# A nanobody against a helix and strand of a CbiX/SirB domain

The nanobody covered a helix, the neighboring strand and nearby loops on a CbiX/SirB N-terminal domain-containing protein from Gammaproteobacteria. This surface had a hydrophobic patch bordered by charged side chains.

Target sequence: MKSLVIVAHGSRRQASNEEVKVLAAKVEQHLPSGFSGVKVAFLELASPSIEATIDACYEEGASEVVVLPYFLSEGTHVAKDVPSEVGKAMDKWPDKKIDIVPHIGSLDSMIDLILSVCTTAD

Starting nanobody: QVQLQESGGGLVQAGGSLRLSCAASRSISWLPYINWYRQPPGMQRELVATIEYDGRTEYADSVKGRFTISRDRARNTVYLQMNSLKPEDTGVYYCNAERYESKSSKEKNYWGQGTQVTVSS

Backbone model:
Amino acid sequence: MKSLVIVAHGSRRQASNEEVKVLAAKVEQHLPSGFSGVKVAFLELASPSIEATIDACYEEGASEVVVLPYFLSEGTHVAKDVPSEVGKAMDKWPDKKIDIVPHIGSLDSMIDLILSVCTTAD
Amino acid sequence: QVQLQESGGGLVQAGGSLRLSCAASRSISWLPYINWYRQPPGMQRELVATIEYDGRTEYADSVKGRFTISRDRARNTVYLQMNSLKPEDTGVYYCNAERYESKSSKEKNYWGQGTQVTVSS
């Protein structure tokens, strides 16, 4: 069974972090076969950390974790910091699988999402 | 710790093709870079191809259009498809994976033992 981990930057604004958690809860209601849950992790400024979240996934029985960087653009966080934090967990779980997929802002579906605001009418 | 094992090398005539495989001992789809290097006889090791965790690839100018790096995430394996081989492609080919260590900018590198590729004229 796979677990999805949505990784956000984290914010001192608590409402920002809660917005991501609400989104994750909605995503969990629509998970496809093969996925058992969704968790949210924060790179900094909020709990839980990426490492702690991945640990929890494997402790709960996931065989595989899929990490989605919840970033609009690829900066240092997507290129370096997220893989570095994932590596800390993977040092503890040598027999487990993990994928870091392309960040959310790079998905083709973002095109349709952006265009959907152009079709909204009064 | 990641252990890397190359295979698929051998003797081939110029113009021929080979596919090298790099099998990893564990999941490597989180590593920022996985590379192929080669060491021609009597020369320094040189970077040939790179695949990043998000699937982007880069190639040395000398192999562009002839070599393709790819990855099978399910099998923890990275490939180097080498087409239109030339005698100057002869050398030992090494699989390499890079990671960043937390709380430092240090890179850590994992290397395979290499596989010999010999292209005869």

All structures and binding changes described here were computed, not measured in the lab. Numbering is sequential along each chain rather than by an antibody scheme, and residues belong to the binder unless marked as the target's.

## The CDR contacts along the helix and strand

Ser27→Val changed a CDR1 residue that lay against target Lys97 and hydrogen-bonded to the backbone of target Ile98. The predicted effect on binding was unfavorable. The variant could not be placed reliably, but losing the hydroxyl may have mattered.

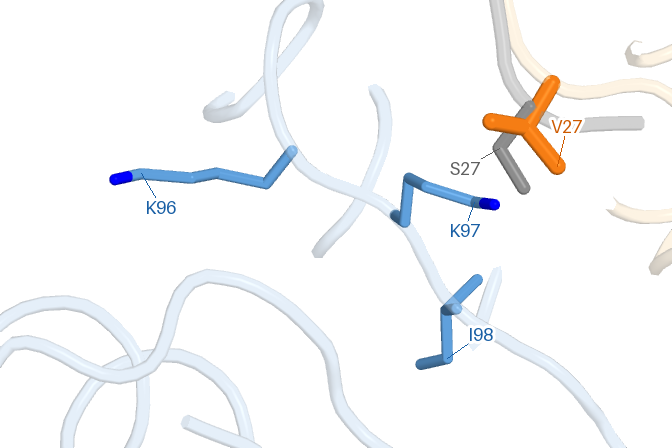
Ser27→Val is overlaid on the earlier pose by target Lys96, Lys97 and Ile98, with the old side chain gray, the new one orange and the target blue. Here and below, any dashes link polar atoms that lie close in one sampled model; only those that persist from model to model count as bonds in the text.

Tyr53→Lys replaced a CDR2 ring that touched target Ile100 and hydrogen-bonded to the backbone of target Val78. This variant was predicted to engage less strongly than the starting design. Its pose was uncertain, though a flexible, charged lysine is plausibly a poor partner for isoleucine.

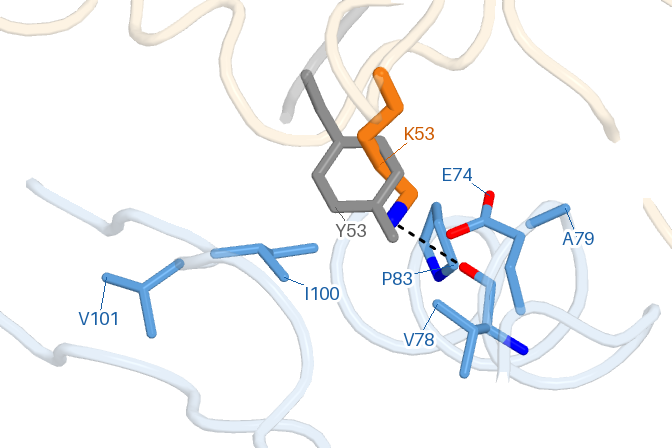
Tyr53→Lys is shown with target Val78, Ala79, Pro83 and Ile100.

Trp30→Phe shrank the CDR1 side chain resting on target Val86, Gly87, Met90, Ile98 and Ile100. Predicted affinity fell, and no dependable pose emerged. The smaller ring probably could not span both helix and strand.

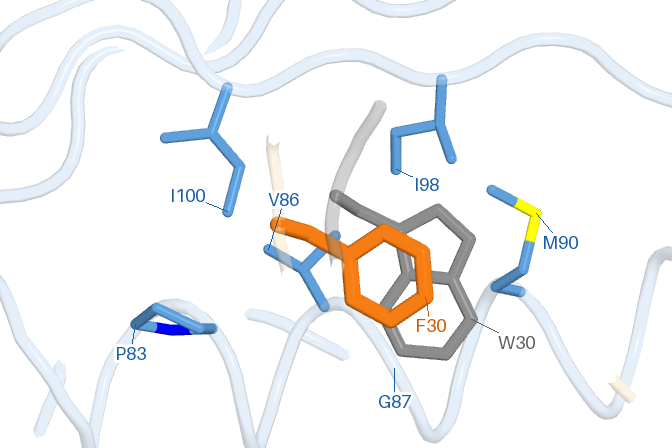
Trp30→Phe is shown with target Val86, Gly87, Met90, Ile98 and Ile100.

Arg99→Tyr replaced a CDR3 residue that formed a salt bridge with target Asp91 and a hydrogen bond to the backbone of target Gly87. Modeling suggested looser binding, so the starting design was kept. The new contacts were unresolved, but a neutral tyrosine would presumably forfeit the charge pair.

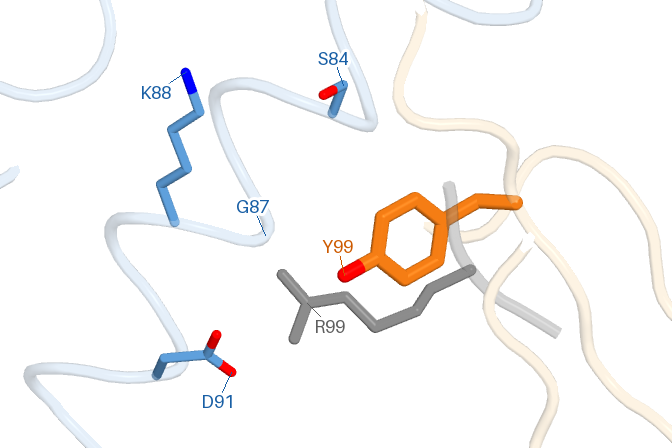
Arg99→Tyr is shown with target Gly87, Lys88 and Asp91.

## The two ends of the helix

Pro32→Leu and Glu58→Lys came together. Pro32 in CDR1 only grazed target Ala79 and Pro83, while Glu58 in CDR2 had no consistent contact. The prediction was strongly favorable, and this became the best design so far.

Leu32 rested against target Lys80, whereas Lys58 made no lasting contact. Ser29 took over from Ser27 in bonding to the backbone of target Ile98, and Tyr53 and Ser102 gained hydrogen bonds to target Ala79 and Asp81, respectively. Leucine may suit the aliphatic stretch of the target lysine, but neither mutation was tested alone.

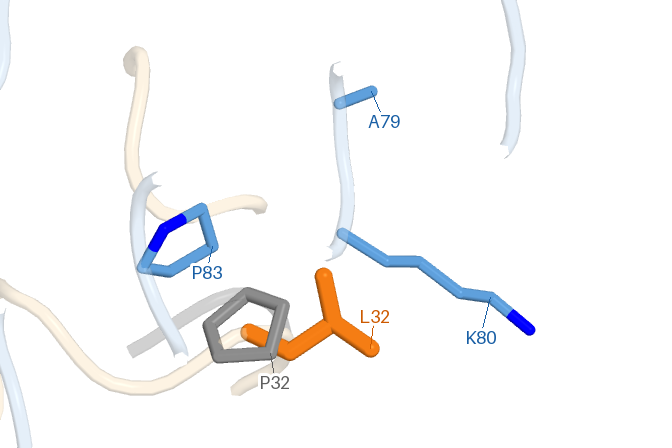
Pro32→Leu is shown with target Ala79, Lys80 and Pro83.

Arg26→Lys, Ser27→Asp and Arg99→Lys altered contacts at the helix's other end. Arg26 had bonded to the backbone of target Met90 and touched target Pro94, Ser27 had brushed target Lys96 and Ile98, and Arg99 had held target Gly87 and Asp91. The variant was predicted to engage far less strongly than the best design so far, with no reliable pose. Lysine keeps arginine's charge but lacks its branched hydrogen-bonding group, a possible cause alongside the added aspartate.

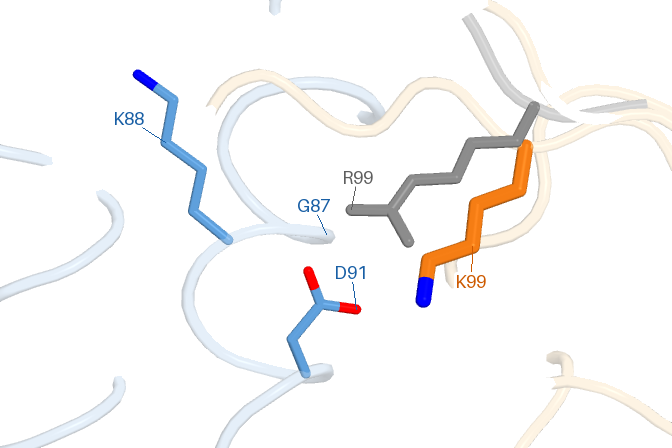
Arg99→Lys is overlaid on the earlier pose by target Gly87, Lys88 and Asp91.

## CDR3 and the helix's polar face

Thr57→Ile, Ser102→Arg and Lys106→Glu were combined. Of the old residues, only Ser102 made steady contact, hydrogen-bonding to target Asp81 and Ser84. Predicted affinity was essentially unchanged, and the variant was set aside. Arg102 touched target Leu43 and formed salt bridges with target Glu44, Asp81 and Glu85, while Leu32 lost its contact with target Lys80. Gains and losses may have balanced.

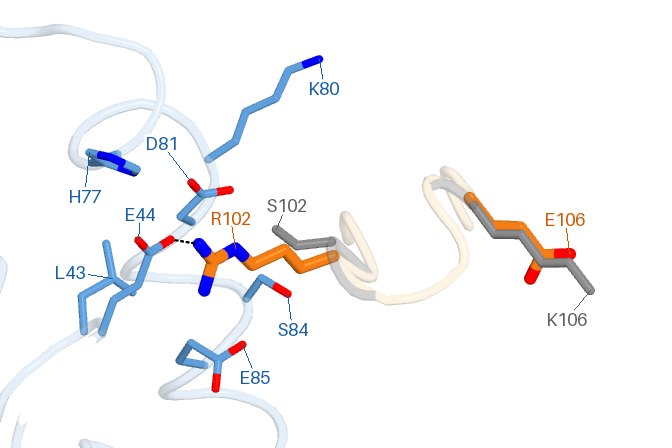
Ser102→Arg and Lys106→Glu are shown with target Leu43, Glu44, Asp81 and Glu85.

Ser102→Arg was then tried alone, replacing the same hydrogen-bonding serine. The modeled complex suggested no real change in binding, so serine stayed. All three salt bridges formed again, which argued against the other mutations having masked a benefit. Exposed charge pairs may barely repay the cost of displacing water and ordering a long side chain.

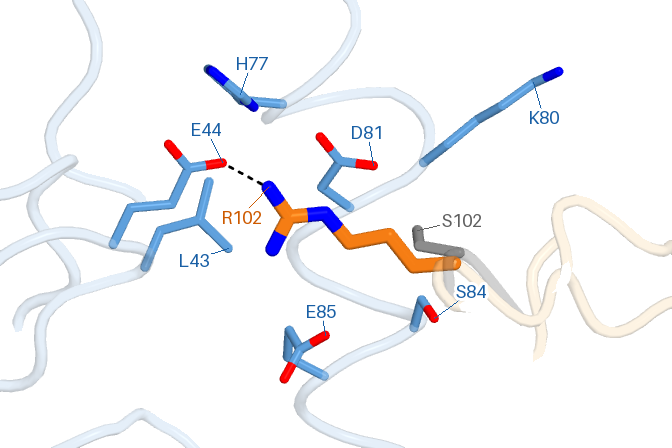
Ser102→Arg is shown with target Leu43, Glu44, Asp81 and Glu85.

Glu101→Asp, Ser105→Gly and Lys108→Tyr changed CDR3 residues whose only contact was Glu101 skimming target Ser84. The computed verdict was neutral, and none was kept. Asp101 skimmed the same serine and the other two remained free, consistent with peripheral roles. Elsewhere, Arg56 gained a salt bridge to target Glu74 and Ser102 lost its bond to target Asp81.

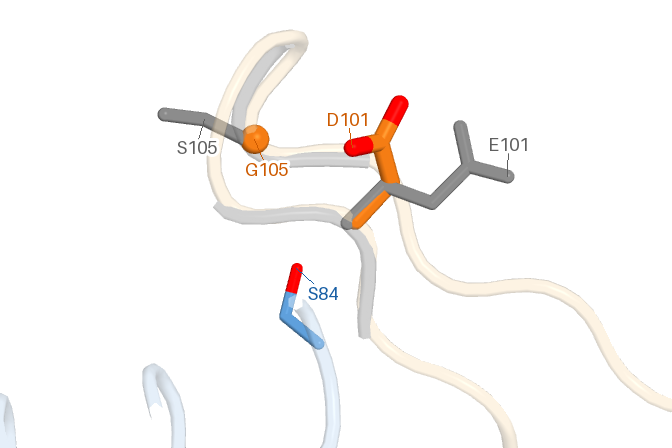
Glu101→Asp and Ser105→Gly are shown with target Ser84.

## The CDR2 edge and the aromatic contacts

Asp54→Phe replaced a CDR2 residue that touched target Pro102 and sat near the like charge of target Glu74. This variant was predicted to engage far less strongly than the best design so far. Phe54 lay against target Glu74, while Tyr53 switched its backbone partner from target Ala79 to target Val78, and framework Arg73 lost its packing against target Asp99. The bulky ring probably disturbed the fit more than removing the repulsion helped.

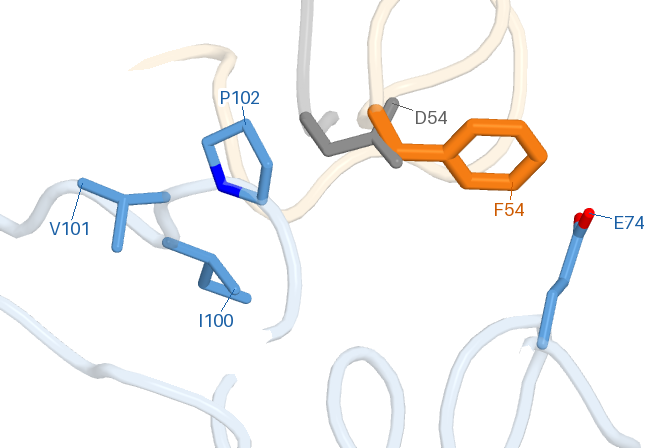
Asp54→Phe is shown with target Glu74, Ile100 and Pro102.

Arg26→Ile, Asp54→Ser and Tyr100→Leu spanned all three CDRs. Arg26 had contacted target Met90 and Pro94, Asp54 had touched target Pro102, and Tyr100 had leaned on target Lys80 while its backbone bonded to target Ser84. Expected affinity dropped sharply, and the pose was unresolved. Losing the arginine's hydrogen bond or the tyrosine's broad ring could have contributed, as could the change at position 54.

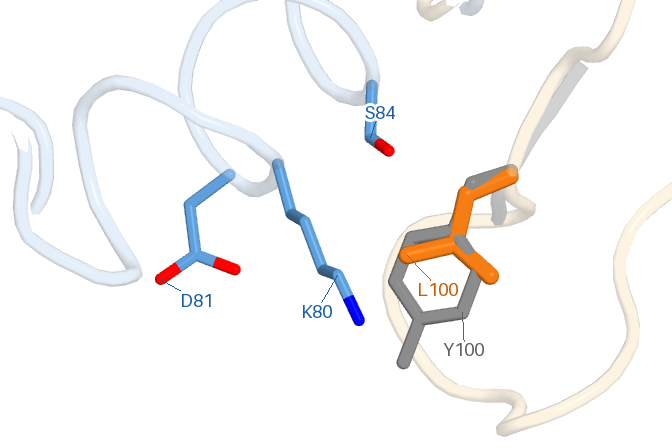
Tyr100→Leu is shown with target Lys80, Asp81 and Ser84.

Trp30→Leu, Tyr100→Ser and Ser102→Gln replaced, respectively, the ring on the hydrophobic patch, the ring on target Lys80 and the serine bonded to target Asp81 and Ser84. Modeling suggested much looser binding and gave no trustworthy placement. Removing two aromatics likely sacrificed considerable buried surface, although the individual effects could not be separated.

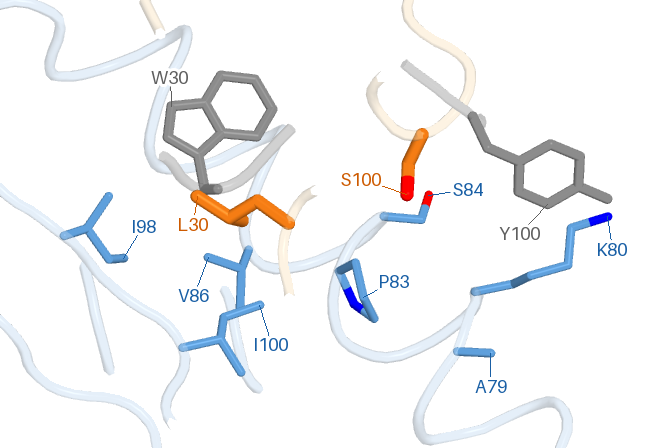
Trp30→Leu and Tyr100→Ser are shown with target Lys80, Ser84, Val86 and Ile98.

## Positions in and around the contact loops

Glu98→Leu changed a residue at the base of CDR3 with no steady hold on the target. The predicted effect was favorable, making this the best design so far. Leu98 made no steady contact either, so the contacts did not explain the gain. An effect on loop shape or overall charge was possible.

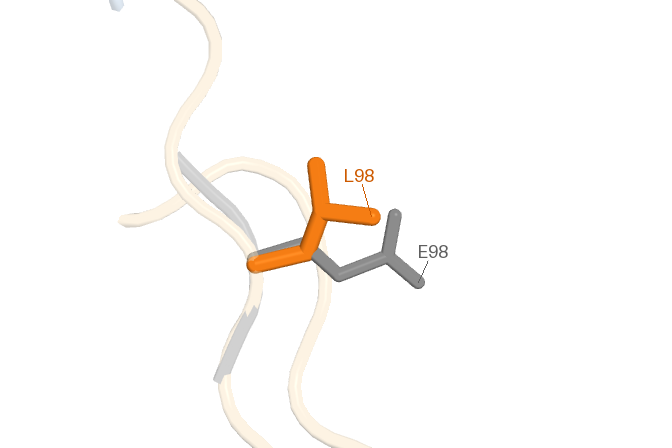
Glu98→Leu is shown with no target residue close enough to draw.

Asp54→Asn neutralized the residue on target Pro102, while Lys58→Glu restored the original residue at a noncontacting position. The variant was predicted to engage less strongly than the best design so far. Asn54 only brushed target Glu74 and Pro102, although Ser27 and Ser29 gained contacts with the strand. Either the looser fit at 54 or the charge reversal at 58 could have been responsible.

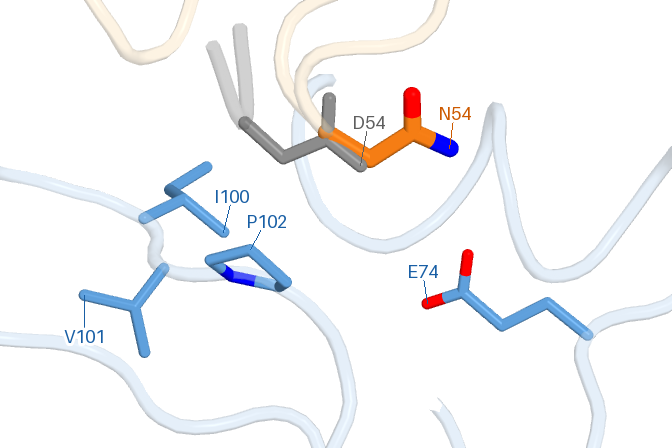
Asp54→Asn is shown with target Glu74 and Pro102.

Lys103→Asp reversed a CDR3 charge that had no regular target partner. Predicted affinity stayed about level, and lysine was retained. Asp103 paired with target Lys88 but also approached target Glu85, so attraction and repulsion may have canceled. Arg99 also lost its hydrogen bond to target Gly87.

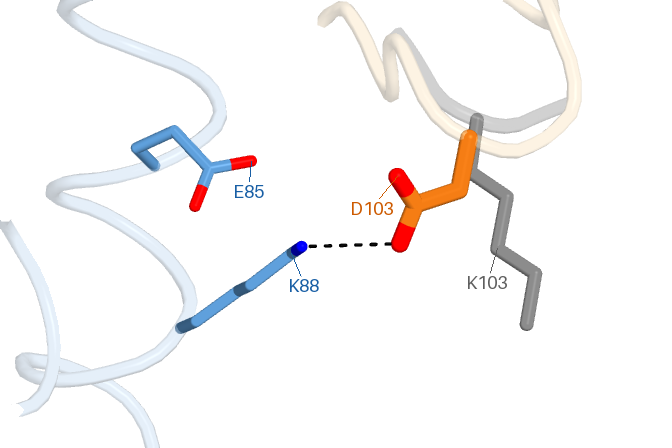
Lys103→Asp is shown with target Glu85 and Lys88.

Ser102→Arg and Lys103→Asp together replaced the serine bonded to target Asp81 and Ser84 and its free neighbor. The modeled complex suggested much the same binding, and the pair was not kept. Both residues formed the salt bridges seen separately, with Asp103 still near target Glu85. Again, the extra charge pairs seemed to offer little net benefit.

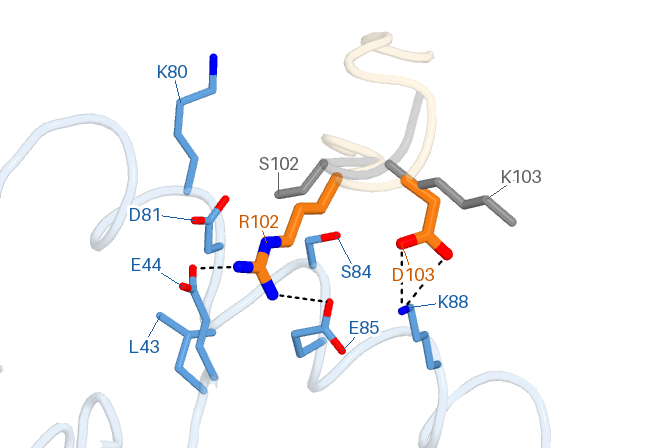
Ser102→Arg and Lys103→Asp are shown with target Glu44, Asp81, Glu85 and Lys88.

Arg99→Lys, Tyr100→Val and Glu101→Phe rewrote a stretch of CDR3. Arg99 had held target Gly87 and Asp91, Tyr100 had covered target Lys80, and Glu101 had grazed target Ser84. The prediction was strongly unfavorable, with no credible pose. This fit the other losses on replacing Arg99 or Tyr100, without singling out any one mutation.

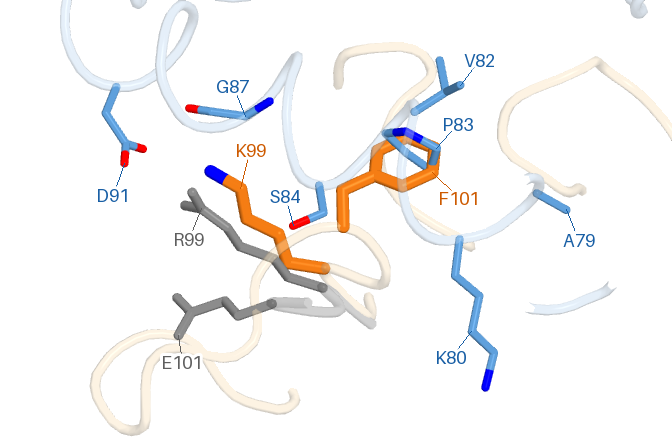
Arg99→Lys and Glu101→Phe are overlaid on the earlier pose by target Lys80, Ser84, Gly87 and Asp91.

Leu31→Met, Ser102→Arg and Asn109→His changed two noncontacting residues and the serine bonded to target Asp81 and Ser84. The variant was predicted to engage more strongly than the best design so far and replaced it. Arg102 made its three salt bridges, and Ser27 gained a backbone-to-backbone hydrogen bond with target Pro94. Since Arg102 had brought no gain before, Met31 or His109 may have helped indirectly, perhaps in combination with it.

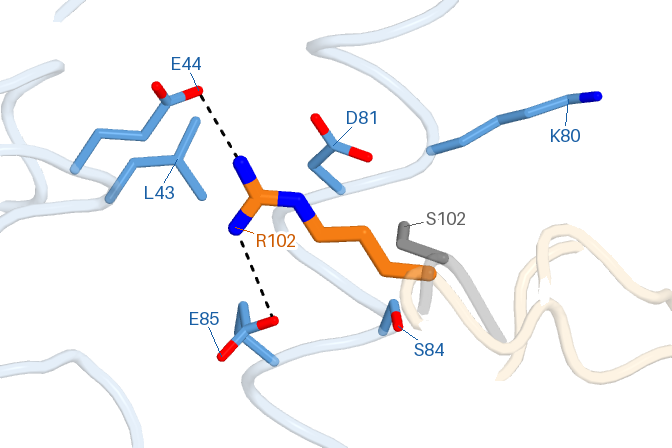
Ser102→Arg is shown with target Leu43, Glu44, Asp81, Ser84 and Glu85.

## The interface as a whole

That last variant was the best overall and was predicted to bind far better than the start. It carried Leu31→Met, Pro32→Leu, Glu58→Lys, Glu98→Leu, Ser102→Arg and Asn109→His.

Final nanobody: QVQLQESGGGLVQAGGSLRLSCAASRSISWMLYINWYRQPPGMQRELVATIEYDGRTKYADSVKGRFTISRDRARNTVYLQMNSLKPEDTGVYYCNALRYERKSSKEKHYWGQGTQVTVSS

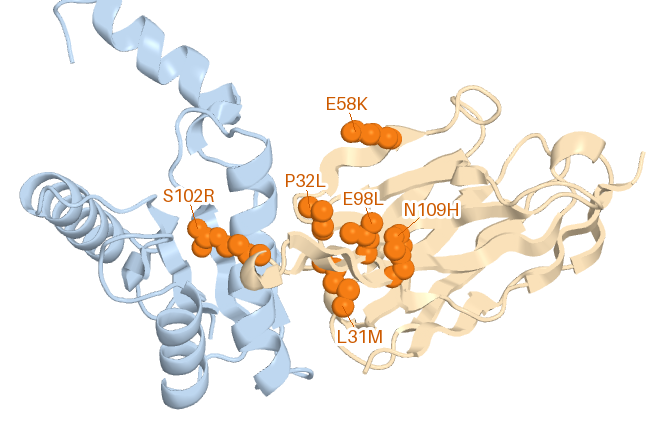
The final complex is shown with the target pale blue, the binder pale orange and the side chains that differ from the start as orange spheres.

The predictions favored large aromatics on the hydrophobic patch, with Trp30 over target Val86, Met90 and Ile98, and Tyr53 against target Ala79, Pro83 and Ile100. They also favored arginine at 99, where it could reach both target Asp91 and the helix backbone. Combined mutations gave less direct support to Arg26 at the helix's end and to Leu32 and Tyr100 against target Lys80.

At the edges, the predictions preferred small polar residues, with Ser27 over valine and Asp54 over phenylalanine. Arg102 fit the target's acidic cluster but improved predicted binding only in combination, while Leu98 helped without a steady contact. The models argued against shrinking the aromatics, replacing Arg99, adding bulk at 54 or relying on extra salt bridges alone.